# Nanobody substitutions against an acyl carrier protein

The target is an acyl carrier protein from Oscillospiraceae, a member of the family that carries growing acyl chains during fatty acid synthesis.

Target sequence: MECGVISMALETIKKLLANYKHIDESLITRETTFESIGIDSLDTVDLVIDLEEAFHIIIERDETIETVGELVDIIDELSCQEG

Starting nanobody: QVQLVESGGGLVQAGGSLRLSCAASGFTSGINEMGWYRQAPGKEREFVAAILVLFGITYYADSVKGRFTISRDNAKNTVYLQMNSLKPEDTAVYYCAVREADRESRGEYYIYWGQGTQVTVSS

Co-folded model of the target and the binder:
């Protein structure tokens, strides 16, 4: 019963980003862009691995992800597909 | 079998433009970053531009900002470098580079290099 009930993706992403970039997680919202955070290649690798482990998903997309909210929606979508 | 296929190099006059491309195939874990480096004779290989695949965020060396644009085809693992306002000092072998994250060893990366394509800018 993971689909459409409770999403932990936003809070998880906020905590991970705050840890990587040493920023206040309360400043991160769904509208925050990854560019504005200054995410780099190493941060991206760590974020993907941490999220894939936390949600038991594989993150692969043809379209780029601009905002935190878009990543949240993708994680929620992938978590619902899981068998 | 990992493959990087570069194209688009050549000879051009100063002020001209070239577009490089690099098609990546054979990657199983998903590509994290694609980019371009260059090496002029007698110099060390230097960073030119990169794009983070997941987020589309681009990075450039100061020497090429405003003149070069990196982009990626949405549906393909193909990266492009549009080089405008070329200068003789841009003459170099340009290498496509791909970073693939090692999901087994956090913080570890595999980096793959193309064979290089020559760009020559005449004055």
């Amino acid at each position: 019963m993971e689909c459409g009930v409770i999403s932990m993706a936003l809070e998880t992403i906020k905590k991970l980003l705050a840890n990587y970039k040493h920023i206040d997680e309360s400043l991160i919202t769904r509208e925050t862009t990854f560019e504005s955070i200054g995410i780099d290649s190493l941060d991206t690798v760590d974020l993907v691995i941490d999220l894939e482990e936390a949600f038991h998903i594989i993150i692969e997309r043809d379209e780029t992800i601009e905002t935190v909210g878009e990543l949240v929606d993708i994680i929620d979508e992938l978590s619902c597909q899981e068998g | 079998q990992v493959q990087l296929v570069e194209s688009g190099g050549g000879l051009v006059q100063a002020g001209g433009s070239l577009r490089l491309s690099c098609a990546a195939s054979g990657f199983t874990s998903g590509i994290n970053e694609m980019g371009w480096y260059r090496q002029a004779p007698g110099k060390e290989r230097e960073f030119v531009a990169a794009i983070l695949v997941l987020f589309g965020i681009t990075y450039y060396a100061d020497s090429v900002k405003g003149r070069f644009t990196i982009s990626r085809d949405n549906a393909k693992n193909t990266v492009y470098l549009q080089m405008n306002s070329l200068k003789p000092e841009d003459t170099a072998v340009y290498y496509c580079a791909v970073r693939e994250a090692d999901r087994e060893s956090r913080g570890e990366y595999y980096i793959y290099w193309g064979q290089g394509t020559q760009v020559t800018v005449s004055s």

The site combines helical target residues, including F34, E35, S41, T44, V45 and E52, with loop residues such as I39, D40, E60 and I65. It mixes hydrophobic and acidic side chains. Numbering runs sequentially along each chain and follows no antibody scheme.

All structures and binding outcomes here are computed predictions, not measurements. Each trial alters the working design, the best one so far, and is compared with it. Substitutions always refer to the nanobody, whose binding loops are CDR1, CDR2 and CDR3.

## The CDR1 edge and CDR3

Trial 1. What does G30S, which gives a CDR1 glycine a small polar side chain, do?

Result: Predicted affinity is about the same. G30 has no steady contact with the target, while S30 forms a hydrogen bond with target E60. A bond at the edge may gain little because water can satisfy both partners. The working design keeps G30.

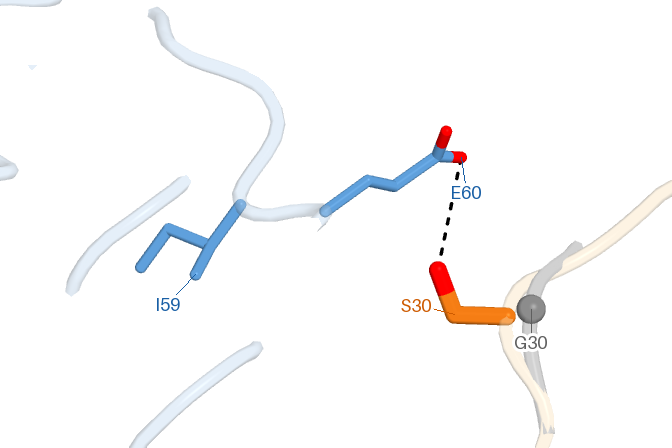
G30S is shown near target I59 and E60, with the old side chain in gray, the new one in orange and target residues in blue. Only one of the repeated predictions is pictured each time, with dashes for its possible hydrogen bonds; a bond that most other predictions lack is treated as absent in the text.

Trial 2. How does the design respond to A101Y in CDR3?

Result: The modelled interface improves. Both alanine and tyrosine rest against target V45, but the ring offers more surface to this hydrophobic residue. Nanobody R103 also gains packing against target E52 and I58 and a hydrogen bond to the backbone of I59, so the tyrosine may help partly by settling its loop. A101Y enters the working design.

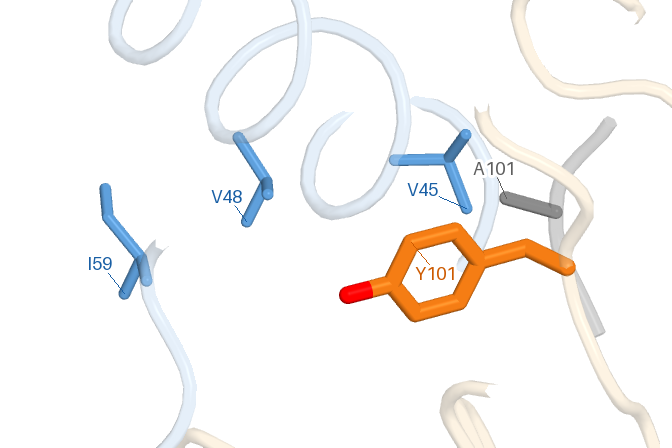
A101Y is shown with target V45, V48 and I59.

## CDR2 and the CDR3 arginines

Trial 3. What happens when F55S puts a small polar residue in CDR2?

Result: Predicted affinity is far lower. F55 nestles among target F34, I39, T44 and I65, a largely hydrophobic patch. Serine probably leaves that patch unfilled, although the variant cannot be placed reliably enough to read its contacts. F55 stays.

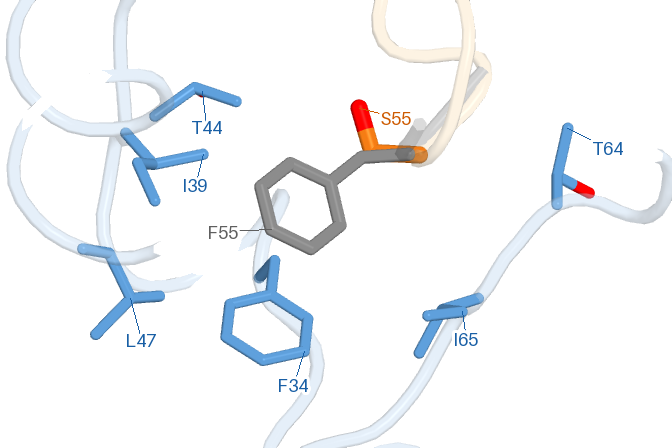
F55S, laid onto the earlier design's pose, is shown with target F34, I39, T44 and I65.

Trial 4. How does the chemically conservative pair F55Y+R106K, in CDR2 and CDR3, fare?

Result: The pair is predicted to be very harmful, and no dependable pose emerges. Tyrosine adds a hydroxyl to the ring that sits in the hydrophobic patch, where it may lack room or a partner. Lysine keeps the charge that R106 uses in a salt bridge with target E53, but changes its reach and shape. Either could be responsible, and neither is kept.

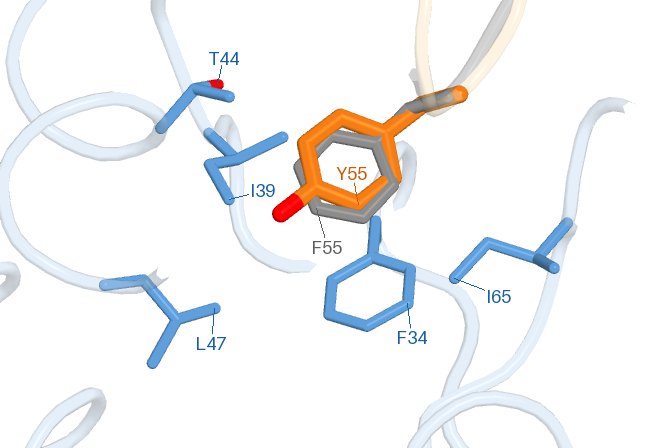
F55Y is shown with target F34, I39, T44 and I65.

Trial 5. What is the effect of a positive charge in CDR2, through L52K?

Result: The predicted effect is strongly negative. L52 lies against target I39, D40 and S41, whereas the lysine variant has no trustworthy pose. The acidic D40 might seem a natural partner, but the position probably needs leucine's compact nonpolar shape, and burying a charge is costly. L52 remains.

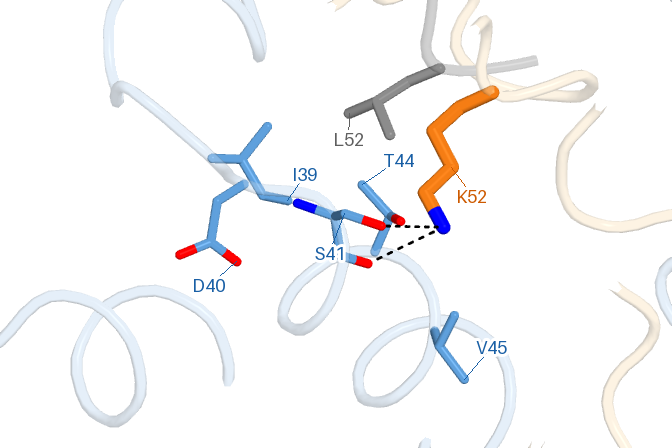
L52K is shown with target I39, D40 and S41.

Trial 6. What follows from placing proline in CDR2 with F55P?

Result: The substitution is predicted to destabilize the complex severely, leaving its arrangement uncertain. Proline is nonpolar, but probably too short to replace the phenyl ring against target F34, I39, T44 and I65. It also restricts the backbone beside nanobody L54, which hydrogen bonds to the main chain of target I65. The working design is unchanged.

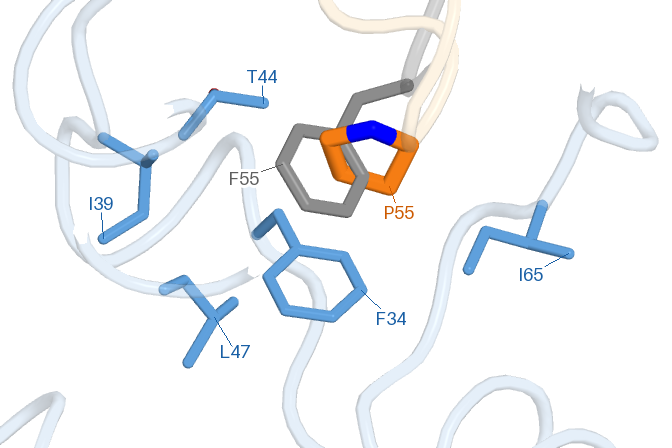
F55P is shown with target F34, I39, T44 and I65.

Trial 7. What comes of I57L+R103K, in CDR2 and CDR3?

Result: Together they are predicted to be harmless, with no clear gain. L57 keeps isoleucine's packing on target F34 and E35 and adds I39. K103 retains the salt bridge to target E52 and the hydrogen bond to the I59 backbone, but gives up arginine's contacts with I58 and E60.

Elsewhere, nanobody N32 loses its hold on target S41 and V45, while nanobody I31 meets V45 and V48 and L52 meets T44. These gains and losses may offset one another. Neither substitution is carried forward.

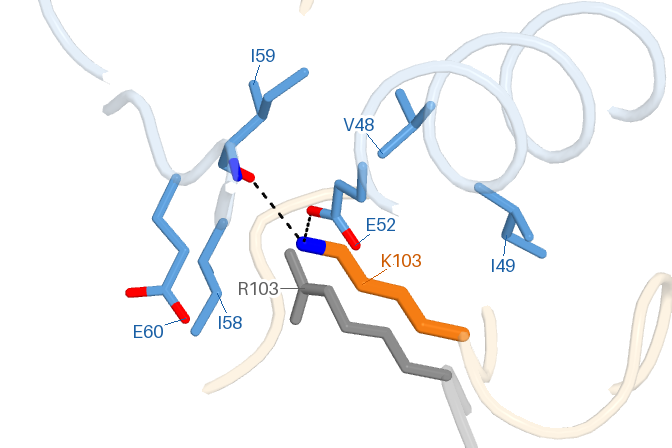
R103K is shown with target E52, I58, I59 and E60.

Trial 8. How does CDR3 respond to R103P+R106P?

Result: The modelled interface deteriorates sharply, and the nanobody has no reliable placement. In the working design, R103 forms salt bridges with target E52 and E60, and R106 with E53. Prolines remove these positive charges and constrain the loop, so the trial cannot separate charge from shape, or one position from the other. Both arginines stay.

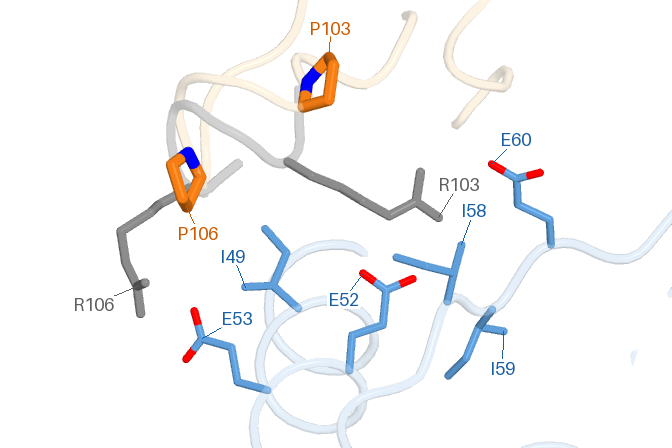
R103P+R106P, laid onto the earlier design's pose, is shown with target E52, E53, I59 and E60.

## Around target S41 and the neighbouring hydrophobic patch

Trial 9. What does G30S+R99H, spanning CDR1 and CDR3, do?

Result: Predicted affinity is higher. S30 only grazes target E60, where glycine makes no lasting contact, and H99 brushes target S41 as lightly as arginine does. Nanobody Y109 loses its packing on target L42. These contacts do not explain the gain.

G30S alone makes little difference in trial 1, which hints at a role for R99H, but that trial predates Y101 and histidine is not tested alone. Both substitutions join the working design.

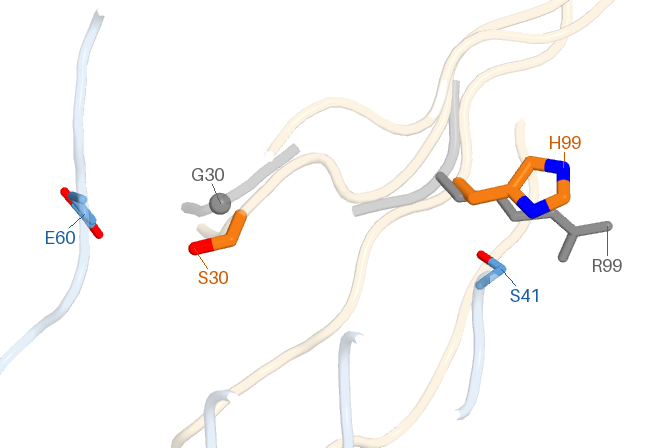
R99H+G30S is shown with target S41 and E60.

Trial 10. What happens when E33Y exchanges an acid for an aromatic residue in CDR1?

Result: Predicted affinity is much lower. E33 hydrogen bonds to target S41, and the tyrosine variant yields no credible pose. Tyrosine can form hydrogen bonds too, but its bulky ring probably cannot put the hydroxyl where the carboxylate sits. E33 is retained.

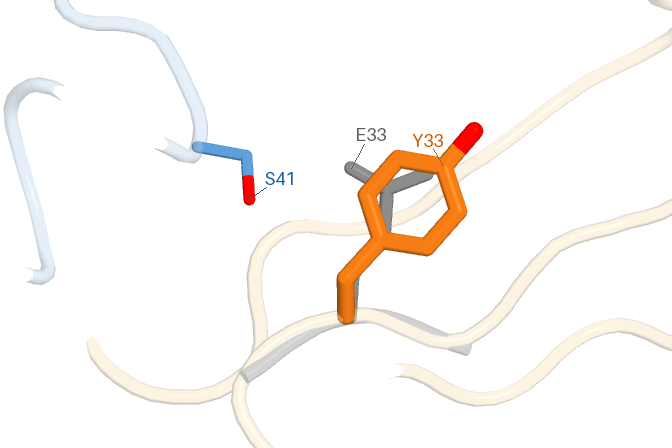
E33Y is shown with target S41.

Trial 11. How does a neutral polar residue fare in CDR2, with L52Q?

Result: The substitution is predicted to be harmful. Glutamine trades leucine's packing on target I39, D40 and S41 for packing and a hydrogen bond with T44. Nanobody L54 loses target T44, and nanobody F55 leaves I39 while reaching L47, V48 and L71. The new bond apparently fails to compensate for this shift in CDR2, and leucine stays.

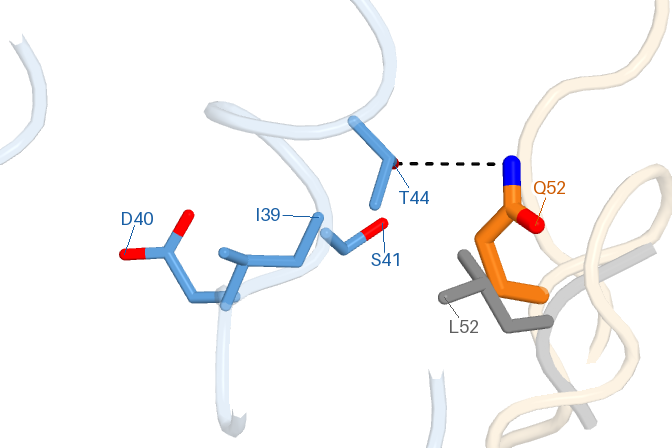
L52Q is shown with target I39, D40, S41 and T44.

Trial 12. What is the effect of I31R+E33Y in CDR1?

Result: The predicted effect is heavily negative, with no pose firm enough to interpret. I31 has no steady target contact, while E33 supplies its hydrogen bond to target S41. E33Y alone is enough for a large predicted loss, so all that can be said of arginine is that it does not rescue the design. Both are discarded.

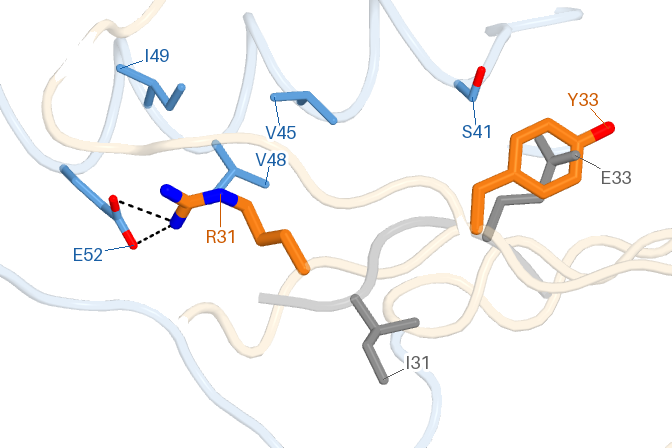
I31R+E33Y is shown with target S41, V45, V48 and E52.

Trial 13. What does shortening a CDR2 side chain with I57V do?

Result: The modelled interface is about as good as before. Valine covers target F34 and E35 just as isoleucine does, suggesting that the extra carbon matters little. Nanobody F55 gains target L47, and R106 gains I49 and a salt bridge with D50, while nanobody L54 loses T44. The working design keeps I57.

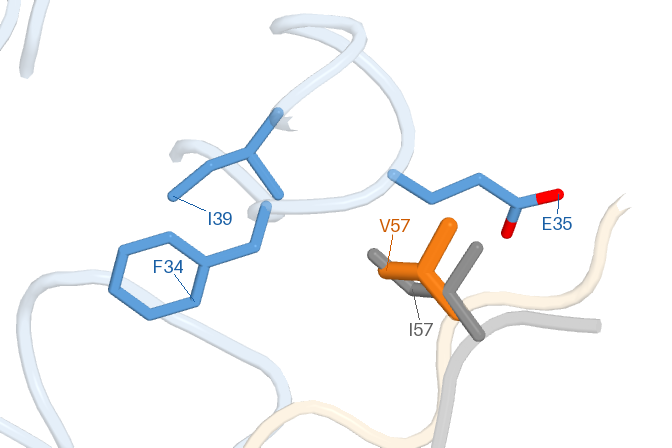
I57V is shown with target F34, E35 and I39.

Trial 14. How does a larger hydrophobic residue fare in CDR2, with L52F?

Result: It is predicted to destabilize the complex greatly. Phenylalanine still touches target D40 and S41 but loses I39, and nanobody N32 and E33 both lose their hydrogen bonds to S41. The ring may crowd this polar cluster, a cost that new contacts from nanobody F55 to target L47 and from R106 to D50 do not appear to repay. L52F is dropped.

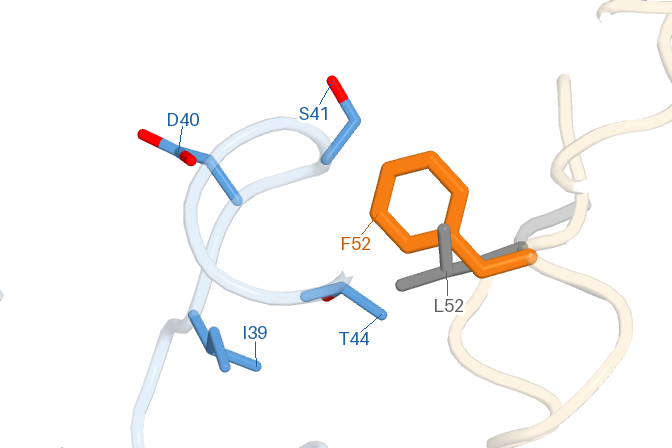
L52F is shown with target I39, D40, S41 and T44.

Trial 15. What follows from E33Y+D102T, which removes acids from CDR1 and CDR3?

Result: Predicted affinity is far lower, and the binding geometry is unresolved. D102 has no regular contact with the target, whereas E33 bonds to target S41. Removing negative charge might seem suitable against an acidic protein, but the outcome resembles that of E33Y alone and leaves the effect of D102T unknown. Neither is adopted.

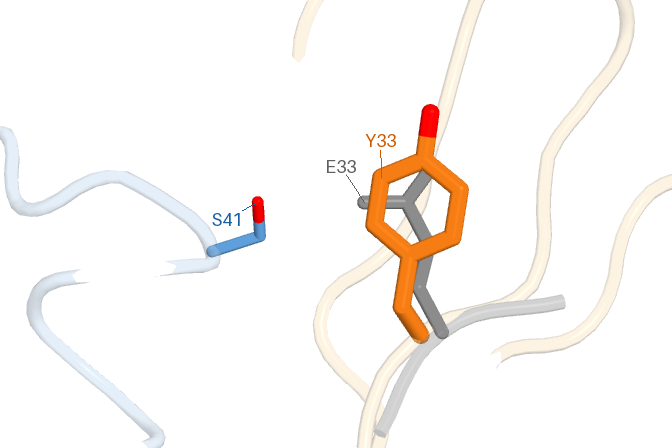
E33Y is shown with target S41.

Trial 16. What does L52H, a polar ring in CDR2, do?

Result: The modelled interface deteriorates markedly. Like glutamine, histidine packs against and hydrogen bonds to target T44 in place of leucine's contacts with I39, D40 and S41. Nanobody N32 loses target V45 and its bond to the S41 backbone, and nanobody L54 loses T44. Nanobody F55 and R106 gain contacts, but leucine's fit seems to matter more, and it stays.

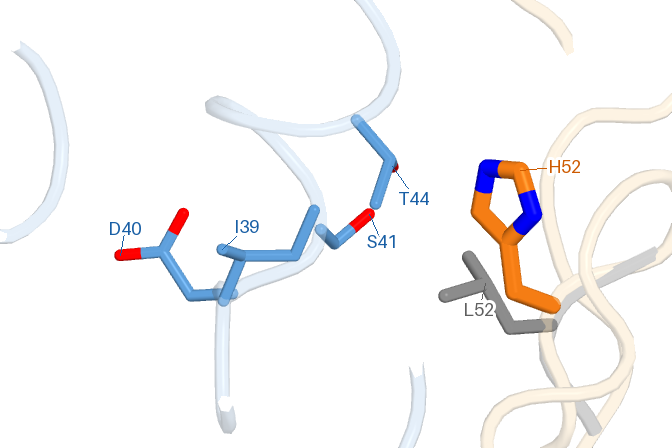
L52H is shown with target I39, D40, S41 and T44.

Trial 17. How does the design respond to F55Q in CDR2?

Result: The substitution is predicted to be highly harmful, and the nanobody cannot be positioned with confidence. Glutamine is longer than serine, but its flexible chain and polar amide are probably a poor replacement for a flat ring against target F34, I39, T44 and I65. F55 is kept.

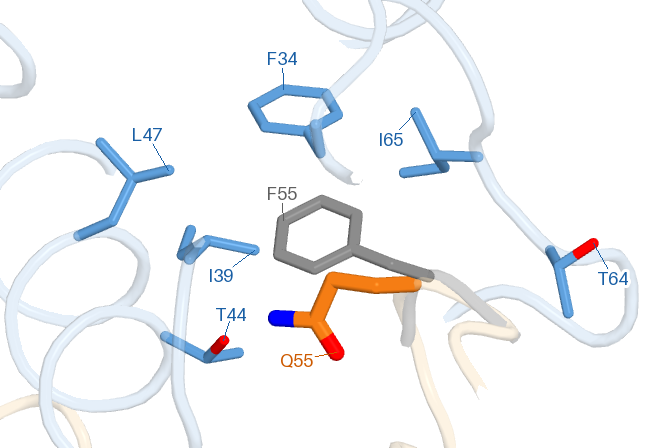
F55Q, laid onto the earlier design's pose, is shown with target F34, I39, T44 and I65.

## The whole interface

The best design is the one from trial 9, carrying G30S+R99H+A101Y. Its predicted affinity is far higher than that of the starting nanobody, although the modelled interface is only moderately certain.

Final nanobody: QVQLVESGGGLVQAGGSLRLSCAASGFTSSINEMGWYRQAPGKEREFVAAILVLFGITYYADSVKGRFTISRDNAKNTVYLQMNSLKPEDTAVYYCAVHEYDRESRGEYYIYWGQGTQVTVSS

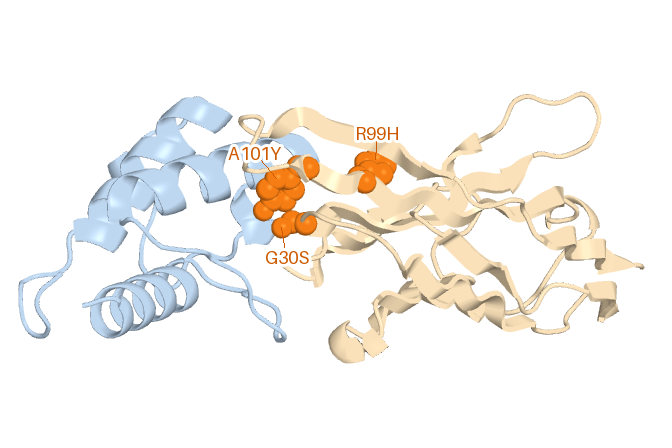
The whole final complex is shown with the target in pale blue, the nanobody in pale orange and the side chains that differ from the start as orange spheres.

The predictions favor a hydrophobic CDR2 with a precise fit: phenylalanine at nanobody position 55 against target F34, I39, T44 and I65, and leucine at 52 against I39, D40 and S41. Position 57 is more forgiving, accepting valine and, alongside R103K, leucine. Next to target S41, they favor glutamate at nanobody position 33, with N32 adding hydrogen bonds.

In CDR3, they favor tyrosine over alanine at 101, where it covers target V45 and I49 in the final model. A positive side chain at 103 appears to suit target E52, with arginine also reaching E60. S30 and H99 are favored as a pair, for reasons the contacts leave open.

The substitutions to avoid, according to these predictions, are small or polar residues at nanobody position 55, charged, polar or aromatic residues at 52, tyrosine at 33, and prolines replacing R103 and R106 together.